User: The target is a bacterial 6,7-dimethyl-8-ribityllumazine synthase.

Target sequence: MKPNHSTHIQFTLTGLRFGIIAARYNNAIVGGLLRGALDALERHGVMRDQVKIVQVPGAFEIPLAAQQLAATGHYAGLIALGVVIRGETPHFDYVAGSCAQGIAQLGLEYNTPIGFGVLTVNTEQQAIERSGPDAGNKGVEAALAMLQMVQLLRDLEQEHEHAATSGAAQSKQEAGT

Starting minibinder: SMSFEEEVEELFEALQGLDIKEGYEEVLEFIDKMEERFEEEGGKFDIDEQYSIQREFWRKFRR

In silico complex, binder last:
Amino acid sequence: MKPNHSTHIQFTLTGLRFGIIAARYNNAIVGGLLRGALDALERHGVMRDQVKIVQVPGAFEIPLAAQQLAATGHYAGLIALGVVIRGETPHFDYVAGSCAQGIAQLGLEYNTPIGFGVLTVNTEQQAIERSGPDAGNKGVEAALAMLQMVQLLRDLEQEHEHAATSGAAQSKQEAGT
Amino acid sequence: SMSFEEEVEELFEALQGLDIKEGYEEVLEFIDKMEERFEEEGGKFDIDEQYSIQREFWRKFRR
């Protein structure tokens, strides 16, 4: 059972900034992912003015834009939104794989949570189903995963600061008086 | 020749009687049409307007 005596189980997100990288290709479907992501952020106290949105041509360009945002150090978390629909060639696997691998690598390189809301589906209808108002919106899922990781990193940072402060206080107490 | 606001009103009139899946597909088609129109005119369909339309649809059709 998790301790429930933490003062702020709601994400402590006031003053934090977030970035969304949205692919323009399949713009209406990506718009559904964006609506889901922004609604999920708002439900957890992240207002629209805390969110920077940039658009790129397609999913292949998402990692570079994400890198630019992450490199500023101004964003507590990012969300990648896009749609890749399988054709009859291996191009699908290349685009989807490069995007996913690039985003994962950037999260580690910049110590920045990046929610992965890039649909990789076999049909347009599947993309429509996973971008709409019903349960299963991938933009919602990506936003929530990103927020959870942002909070986890902040909790770990506070634990490390608390341990260091307690250690310093303990050493001072032992030396004093 | 219709204003954007008139197009949005016509959209929501057209959504009456549709189930949520059918309605969402109509909203997607509307957004695609508006983007094409704005690009032809040298403009850009505002991402905040797209969000507002989709959010309004969501609120109308949520249970």
């Amino acid at each position: 059972m998790k301790p429930n005596h933490s003062t702020h189980i709601q994400f402590t997100l006031t003053g934090l900034r977030f970035g969304i990288i949205a692919a323009r290709y399949n713009n209406a479907i990506v718009g559904g992912l964006l609506r889901g992501a922004l609604d999920a952020l708002e439900r957890h106290g992240v207002m629209r003015d805390q969110v920077k949105i940039v658009q790129v041509p397609g999913a292949f360009e998402i990692p570079l834009a994400a890198q630019q945002l992450a490199a500023t150090g101004h964003y507590a978390g990012l969300i990648a939104l896009g749609v890749v629909i399988r054709g009859e060639t291996p191009h699908f696997d290349y685009v989807a794989g490069s995007c996913a691998q690039g985003i994962a690598q950037l999260g580690l390189e910049y110590n920045t949570p990046i929610g992965f809301g890039v649909l990789t589906v076999n049909t347009e209808q599947q993309a429509i189903e996973r971008s709409g108002p019903d349960a299963g919106n991938k933009g919602v899922e990506a936003a929530l995963a990103m927020l959870q990781m942002v909070q986890l990193l902040r909790d770990l940072e506070q634990e490390h600061e608390h341990a260091a402060t307690s250690g310093a206080a303990q050493s001072k107490q032992e030396a004093g008086t | 020749s219709m204003s954007f606001e008139e197009e949005v009103e016509e959209l929501f009139e057209a959504l009456q009687g549709l189930d949520i899946k059918e309605g969402y597909e109509e909203v997607l088609e509307f957004i695609d049409k508006m983007e094409e129109r704005f690009e032809e005119e040298g403009g850009k369909f505002d991402i905040d307007e797209q969000y507002s339309i989709q959010r309004e649809f969501w609120r109308k059709f949520r249970r």

All structures and outcomes here are computed, and none has been checked by experiment.

What happens if the binder takes L28S, I47F and R55D?

Model: The combination is predicted to be damaging, so the starting design stays. L28 lies against target A28, I29 and I128, I47 against target L34 and Q55, and R55 forms salt bridges with target D39 and E42. The variant cannot be placed reliably. Lost nonpolar contact, crowding or charge repulsion could each contribute.

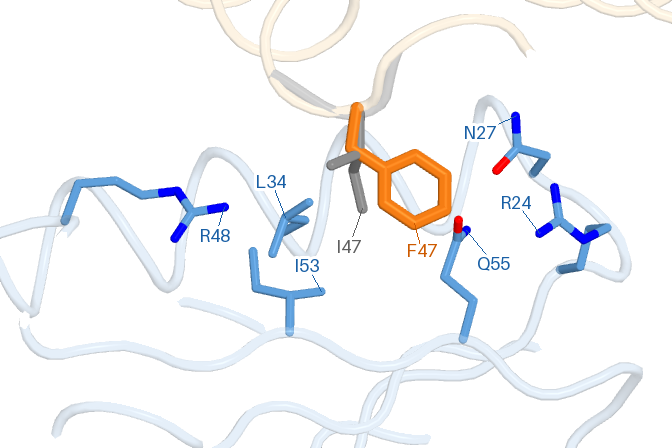
I47F overlaid on the earlier pose near target L34 and Q55, with the old side chain gray, the new one orange and target residues blue. Throughout, dashed lines are the polar contacts of just the one model drawn; a bond that most other predictions lack is treated as absent in the text.

User: What about D46T and W58V?

Model: These are predicted to be severely damaging and are dropped. Binder D46 has no lasting contact, while W58 covers target R35, G132 and P133. No dependable binding pose emerges, and the two effects cannot be separated.

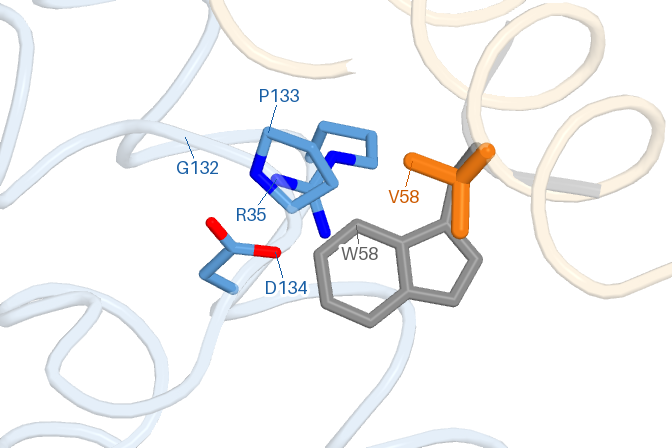
W58V overlaid on the earlier pose, beside target R35 and P133.

User: And I31L with Q54H?

Model: This pair is predicted to be advantageous and becomes the best design so far. L31 keeps the contact with target A28. H54 preserves glutamine's hydrogen bonds to the backbone of target A28 and G32 and its contact with R35, while also resting on G31 and G32. A flat ring may suit the surface these glycines leave open. The gain comes despite binder Y51 and R55 losing their bonds to target D39.

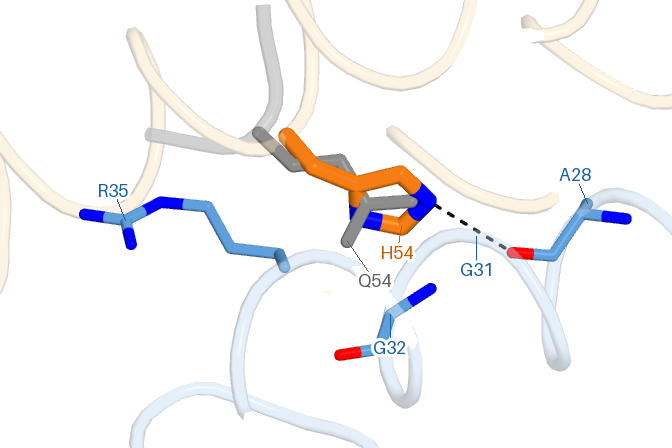
Q54H with target A28, G31, G32 and R35.

User: Building on that, how do I47S, D48Q and R55E fare?

Model: They are predicted to be very damaging and are discarded. Beforehand, I47 sits against target L34 and Q55, D48 grazes target R48, and R55 leans on target R35. The variant has no trustworthy pose, perhaps partly because serine cannot replace isoleucine's nonpolar surface.

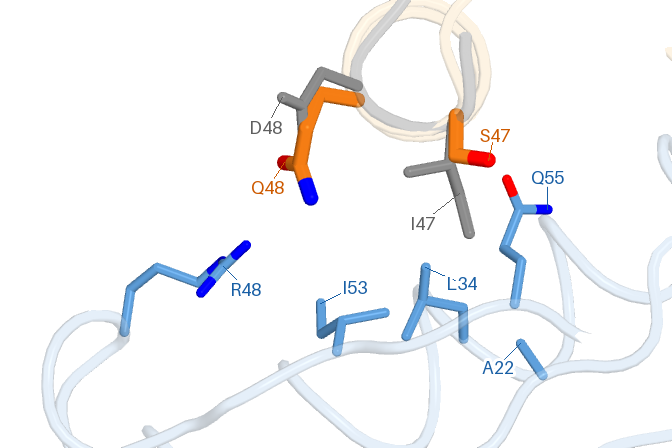
I47S and D48Q overlaid on the earlier pose, near target L34, R48 and Q55.

User: What do E35V and R62Y do?

Model: The prediction is strongly damaging, so neither is kept. Binder E35 hydrogen-bonds to target N27, and R62 to the backbone of target P133. Valine's side chain cannot hydrogen-bond, and tyrosine has a different reach, but the new placement is too uncertain to show which matters.

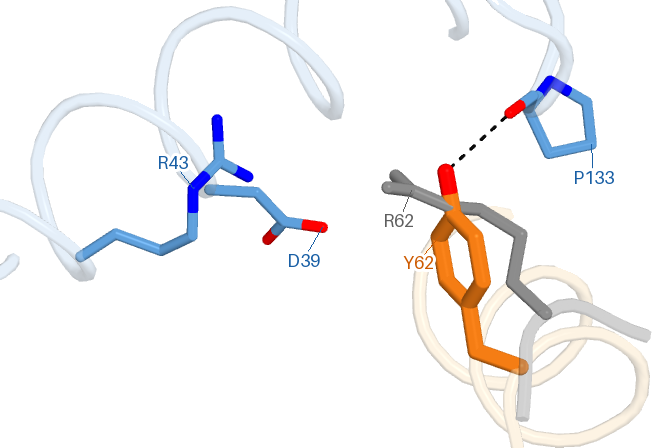
R62Y with target D39, R43 and P133.

User: Suppose the substitutions are D46T and Q50S?

Model: Together they are predicted to be highly advantageous, giving a new best design so far. T46 makes a backbone hydrogen bond to target N27, which D46 lacked. Where Q50 only brushed target N27 and A28, S50 hydrogen-bonds to their backbone. Binder I47 adds contact with target V30 and a backbone hydrogen bond to Q55, and binder Y51 reaches target L34. The short serine may let this helix settle closer, although binder E25 and E35 lose hydrogen bonds.

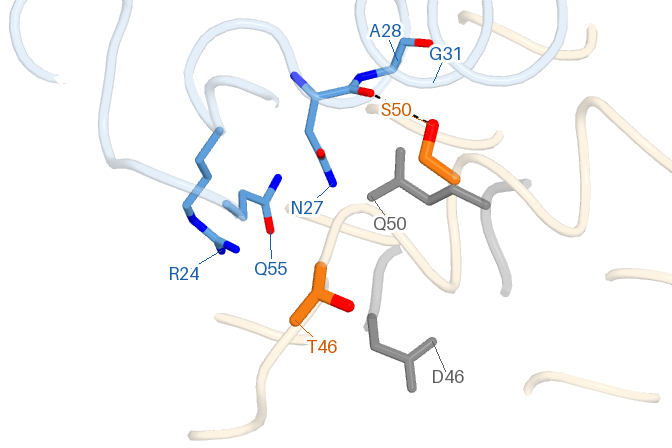
Q50S and D46T with target N27, A28 and Q55.

User: How about E25A, T46R and I47S?

Model: This set is predicted to be badly damaging and is left behind. E25 only skims target Q125, but T46 bonds to target N27, and I47 nestles among target V30, L34 and Q55. No reliable pose remains. Serine at 47 again accompanies a large loss, suggesting a need for nonpolar bulk there.

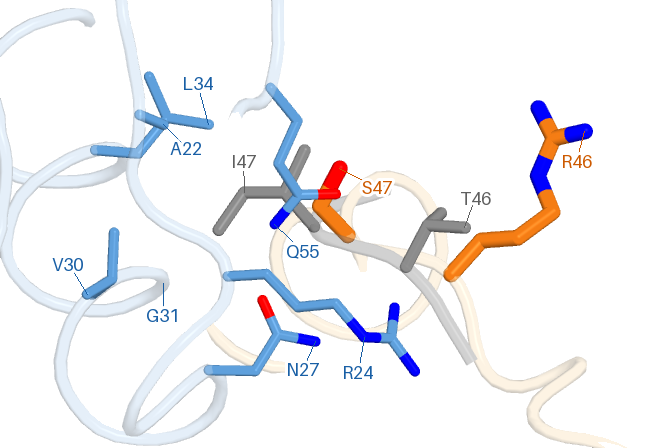
I47S and T46R overlaid on the earlier pose, near target N27, V30 and L34.

User: What comes of E35D and F57L?

Model: They are predicted to be tolerated, with no real change, so the best design so far stands. The shorter D35 retains glutamate's salt bridge with target R24. L57 gives up phenylalanine's contact with target P133, which seems dispensable here, while binder W58 picks up target D39.

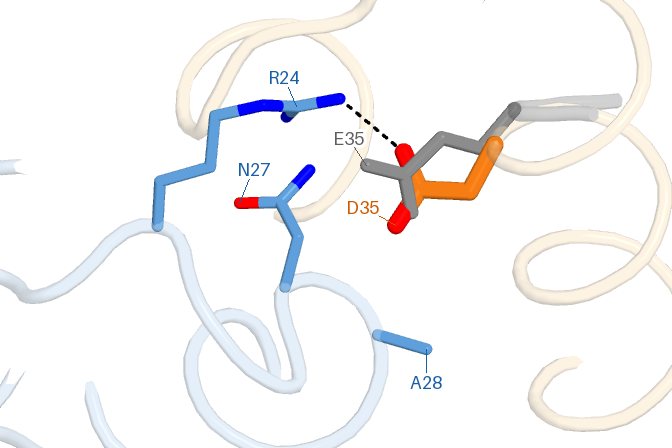
E35D with target R24, N27 and A28.

User: And E49K with W58V?

Model: A heavily damaging effect is predicted, and both are dropped. Binder E49 has no regular partner, W58 rests on target R35 and P133, and the variant's position is unresolved. Either the charge reversal or the smaller side chain could contribute.

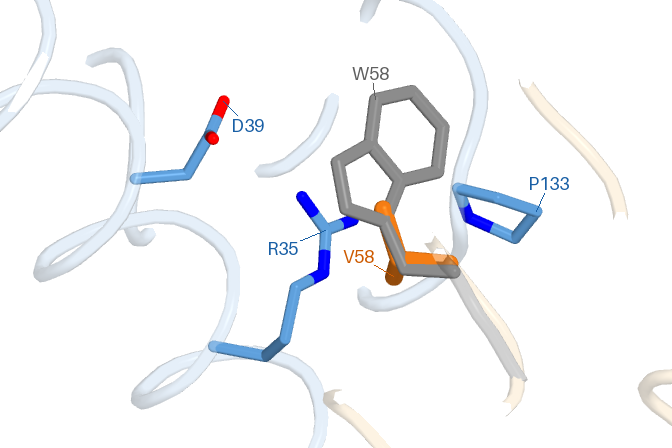
W58V overlaid on the earlier pose, near target R35, D39 and P133.

User: What about L31R and H54L?

Model: They are predicted to be severely damaging and go no further. No convincing pose is found. Arginine brings charge to a nonpolar contact with target A28, and leucine cannot make histidine's hydrogen bonds to the backbone of target A28 and G32. Either is a plausible cause.

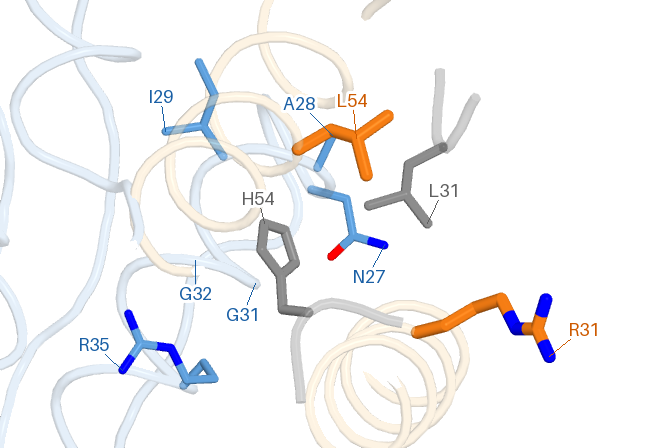
H54L and L31R overlaid on the earlier pose, near target A28, G31 and G32.

User: How do Y24E and W58G turn out?

Model: This design, too, is predicted to be very damaging and is set aside. Binder Y24 spreads across target I128 and S131 to P133 and hydrogen-bonds to S131, while W58 meets target R35 and P133. Removing both rings probably strips much of this patch's cover, and glycine may weaken the helix. The binder has no settled placement.

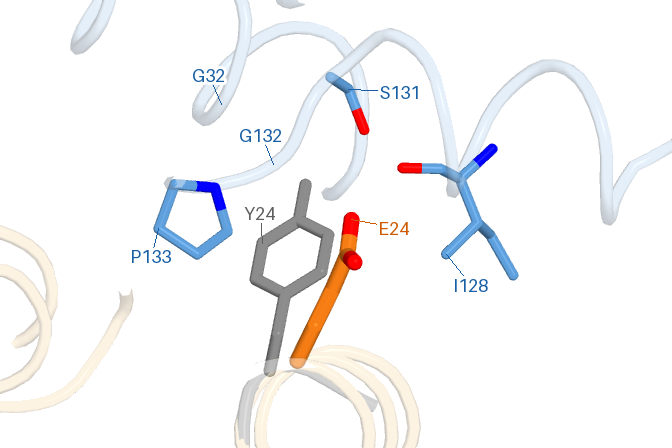
Y24E overlaid on the earlier pose, beside target I128, S131 and P133.

User: What if E25K, I47V and W58V come together?

Model: The trio is predicted to be advantageous and is now the best design so far. K25 grazes target Q125 as glutamate did. V47 keeps isoleucine's contacts and adds target A22. V58 still touches target R35 and P133, and binder R62 hydrogen-bonds to the backbone of P133. Tryptophan is therefore not essential, and the earlier losses with W58V apparently depend on the surrounding sequence.

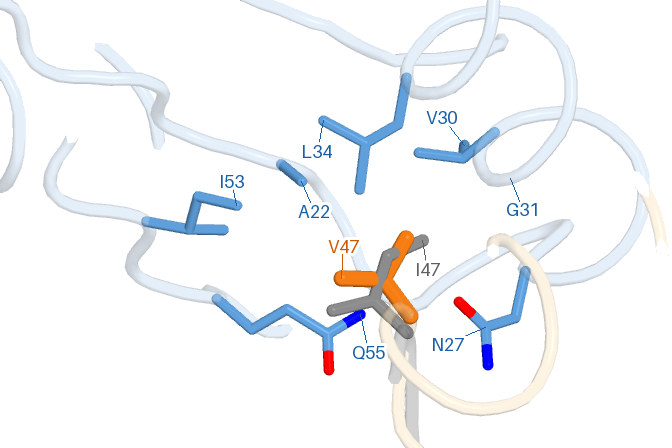
I47V with target A22, V30, L34 and Q55.

User: What do Q16E and G23A do?

Model: They are predicted to be strongly damaging and are not retained. Neither position engages the target before or after, yet binder L28 loses target I29 and binder V47 loses target A22. A shift within the binder is possible, but the contacts do not explain so large a loss.

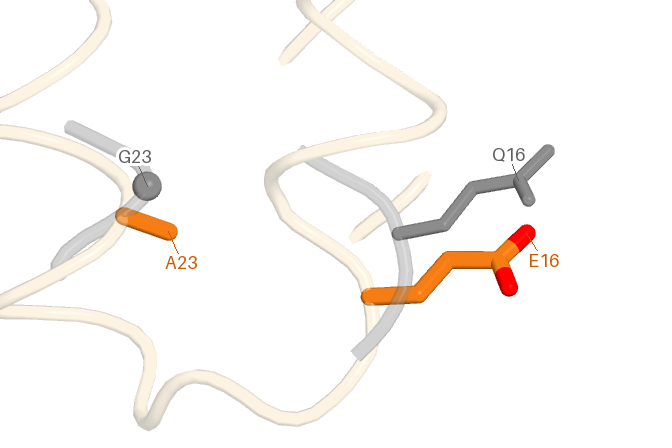
Q16E and G23A, with no target residue near enough to draw.

User: And K33R, K44E and S52E?

Model: The outcome is predicted to be damaging, so none carries forward. The old side chains have no stable target contacts, and neither does R33. E44 gains a salt bridge with target R24, and E52 brushes target R48. However, binder L28 loses target I29, and S50 loses its bond to the backbone of target A28, which may offset the new charge pair.

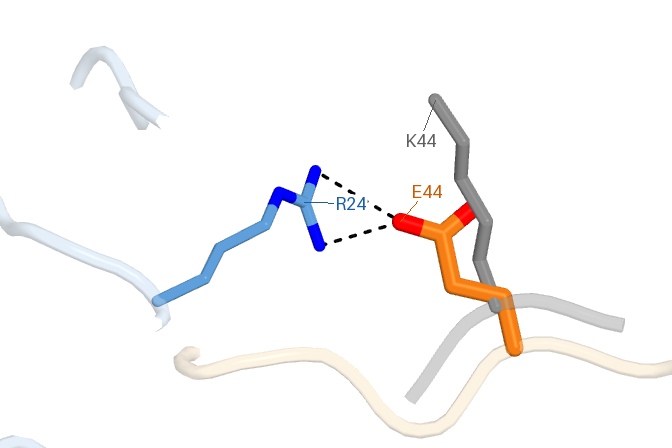
K44E with target R24.

User: How about M2L, D19P and K33R?

Model: These are predicted to be tolerated, leaving the best design so far unchanged. None of these binder positions holds a target contact with either side chain, which fits the neutral result.

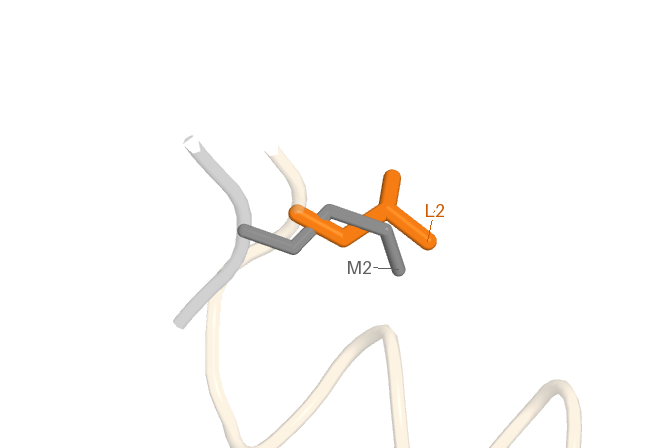
M2L, with no target residue near enough to draw.

User: What happens with K44E and R63Q?

Model: The pair is predicted to be tolerated, without a gain, and is not adopted. Unlike lysine, E44 forms a salt bridge with target R24 and a hydrogen bond to Q55. Binder position 63 stays free. Binder S50 again loses its bond to target A28, possibly cancelling the benefit.

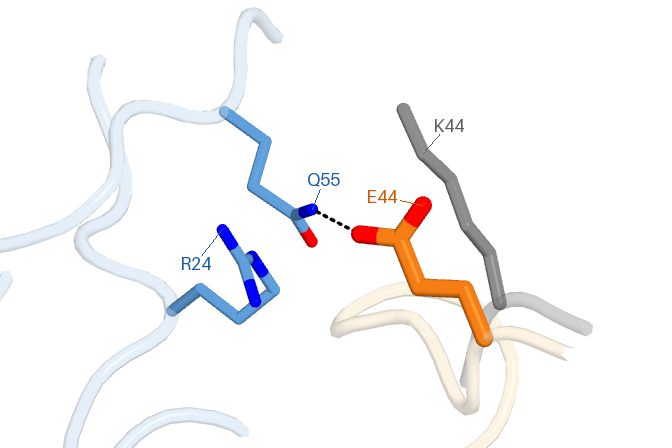
K44E with target R24 and Q55.

User: And I20L with D48V?

Model: This is predicted to be severely damaging and is discarded. Binder I20 touches target P133, whereas D48 has no persistent partner by now. The variant lacks a credible pose, so neither substitution can be singled out.

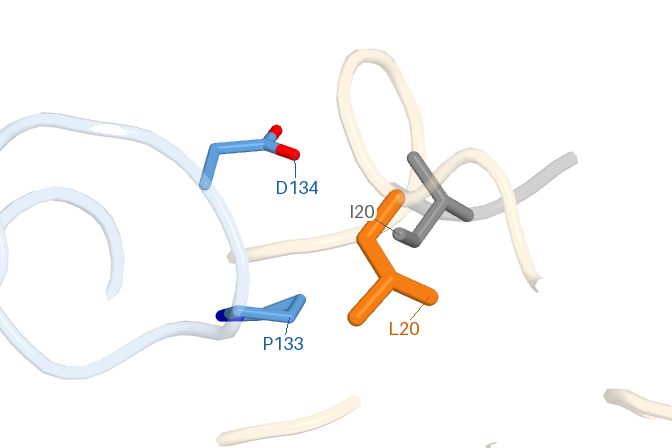
I20L overlaid on the earlier pose, near target P133 and D134.

User: What about K44E with D48V?

Model: The combination is predicted to be advantageous and becomes the best design so far. Both positions were unengaged. Now E44 bonds to target R24 and Q55, and V48 lies against target I53. Binder S50 trades its bonds to the target backbone for one to the N27 side chain, and V47 loses target A22. Since K44E was neutral alongside R63Q, the new nonpolar contact likely helps.

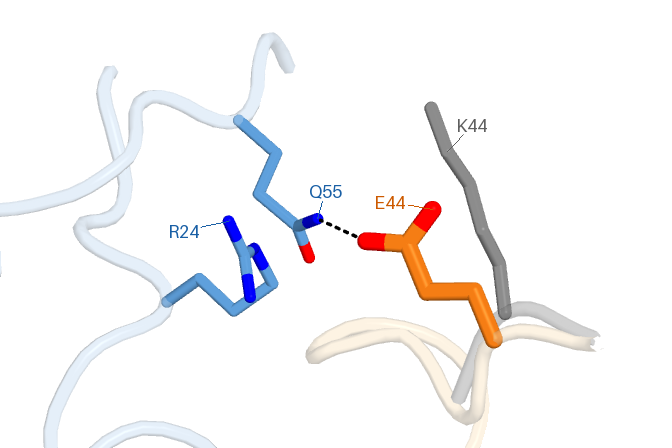
K44E beside target R24 and Q55.

User: How do M2L and I20L fare?

Model: They are predicted to be very damaging, and neither is kept. M2 makes no target contact, I20 meets target P133, and the variant cannot be positioned with confidence. M2L appeared in a tolerated design, while both designs with I20L suffer badly, so isoleucine's particular branching probably matters.

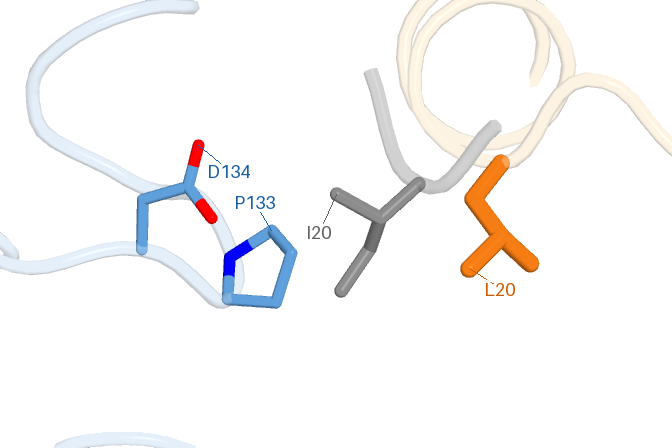
I20L overlaid on the earlier pose, beside target P133 and D134.

User: Which design is best overall, and what does this target want?

Model: The best carries E25K, I31L, K44E, D46T, I47V, D48V, Q50S, Q54H and W58V, and its predicted interface is far better than the starting one.

Final sequence: SMSFEEEVEELFEALQGLDIKEGYKEVLEFLDKMEERFEEEGGEFTVVESYSIHREFVRKFRR

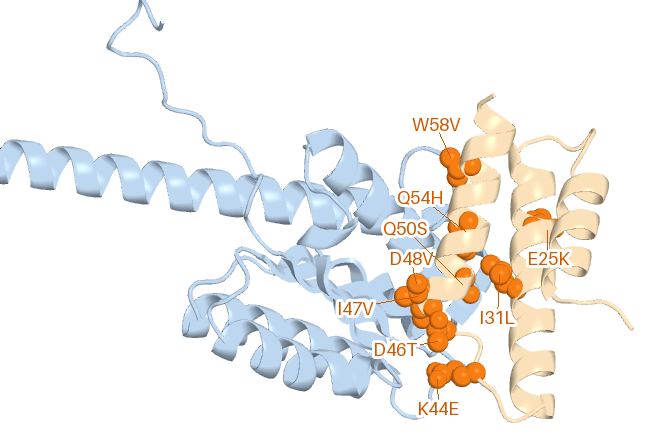
The final complex, with the target pale blue, the binder pale orange and substituted side chains as orange spheres.

The predictions favor nonpolar side chains at binder 28 and 31 against target A28, isoleucine or valine at 47 against target V30 and L34, and valine at 48 against target I53. Binder Y51 covers target L34, R35 and L38. Around target P133 they favor binder I20 and Y24, with tryptophan or, in the right setting, valine at 58.

Among polar positions, they favor threonine at 46 with a small serine at 50 beside target N27, and histidine at 54 bonding to the target helix's backbone. Glutamate at 44 complements target R24, though that salt bridge does not guarantee a gain.

They disfavor leucine at 20, serine at 47, and designs that put charge at 24 or 31 or remove hydrogen bonding at 54. Even substitutions away from the interface, such as Q16E with G23A, can be costly. Because the substitutions come in groups, each single-position preference remains an inference.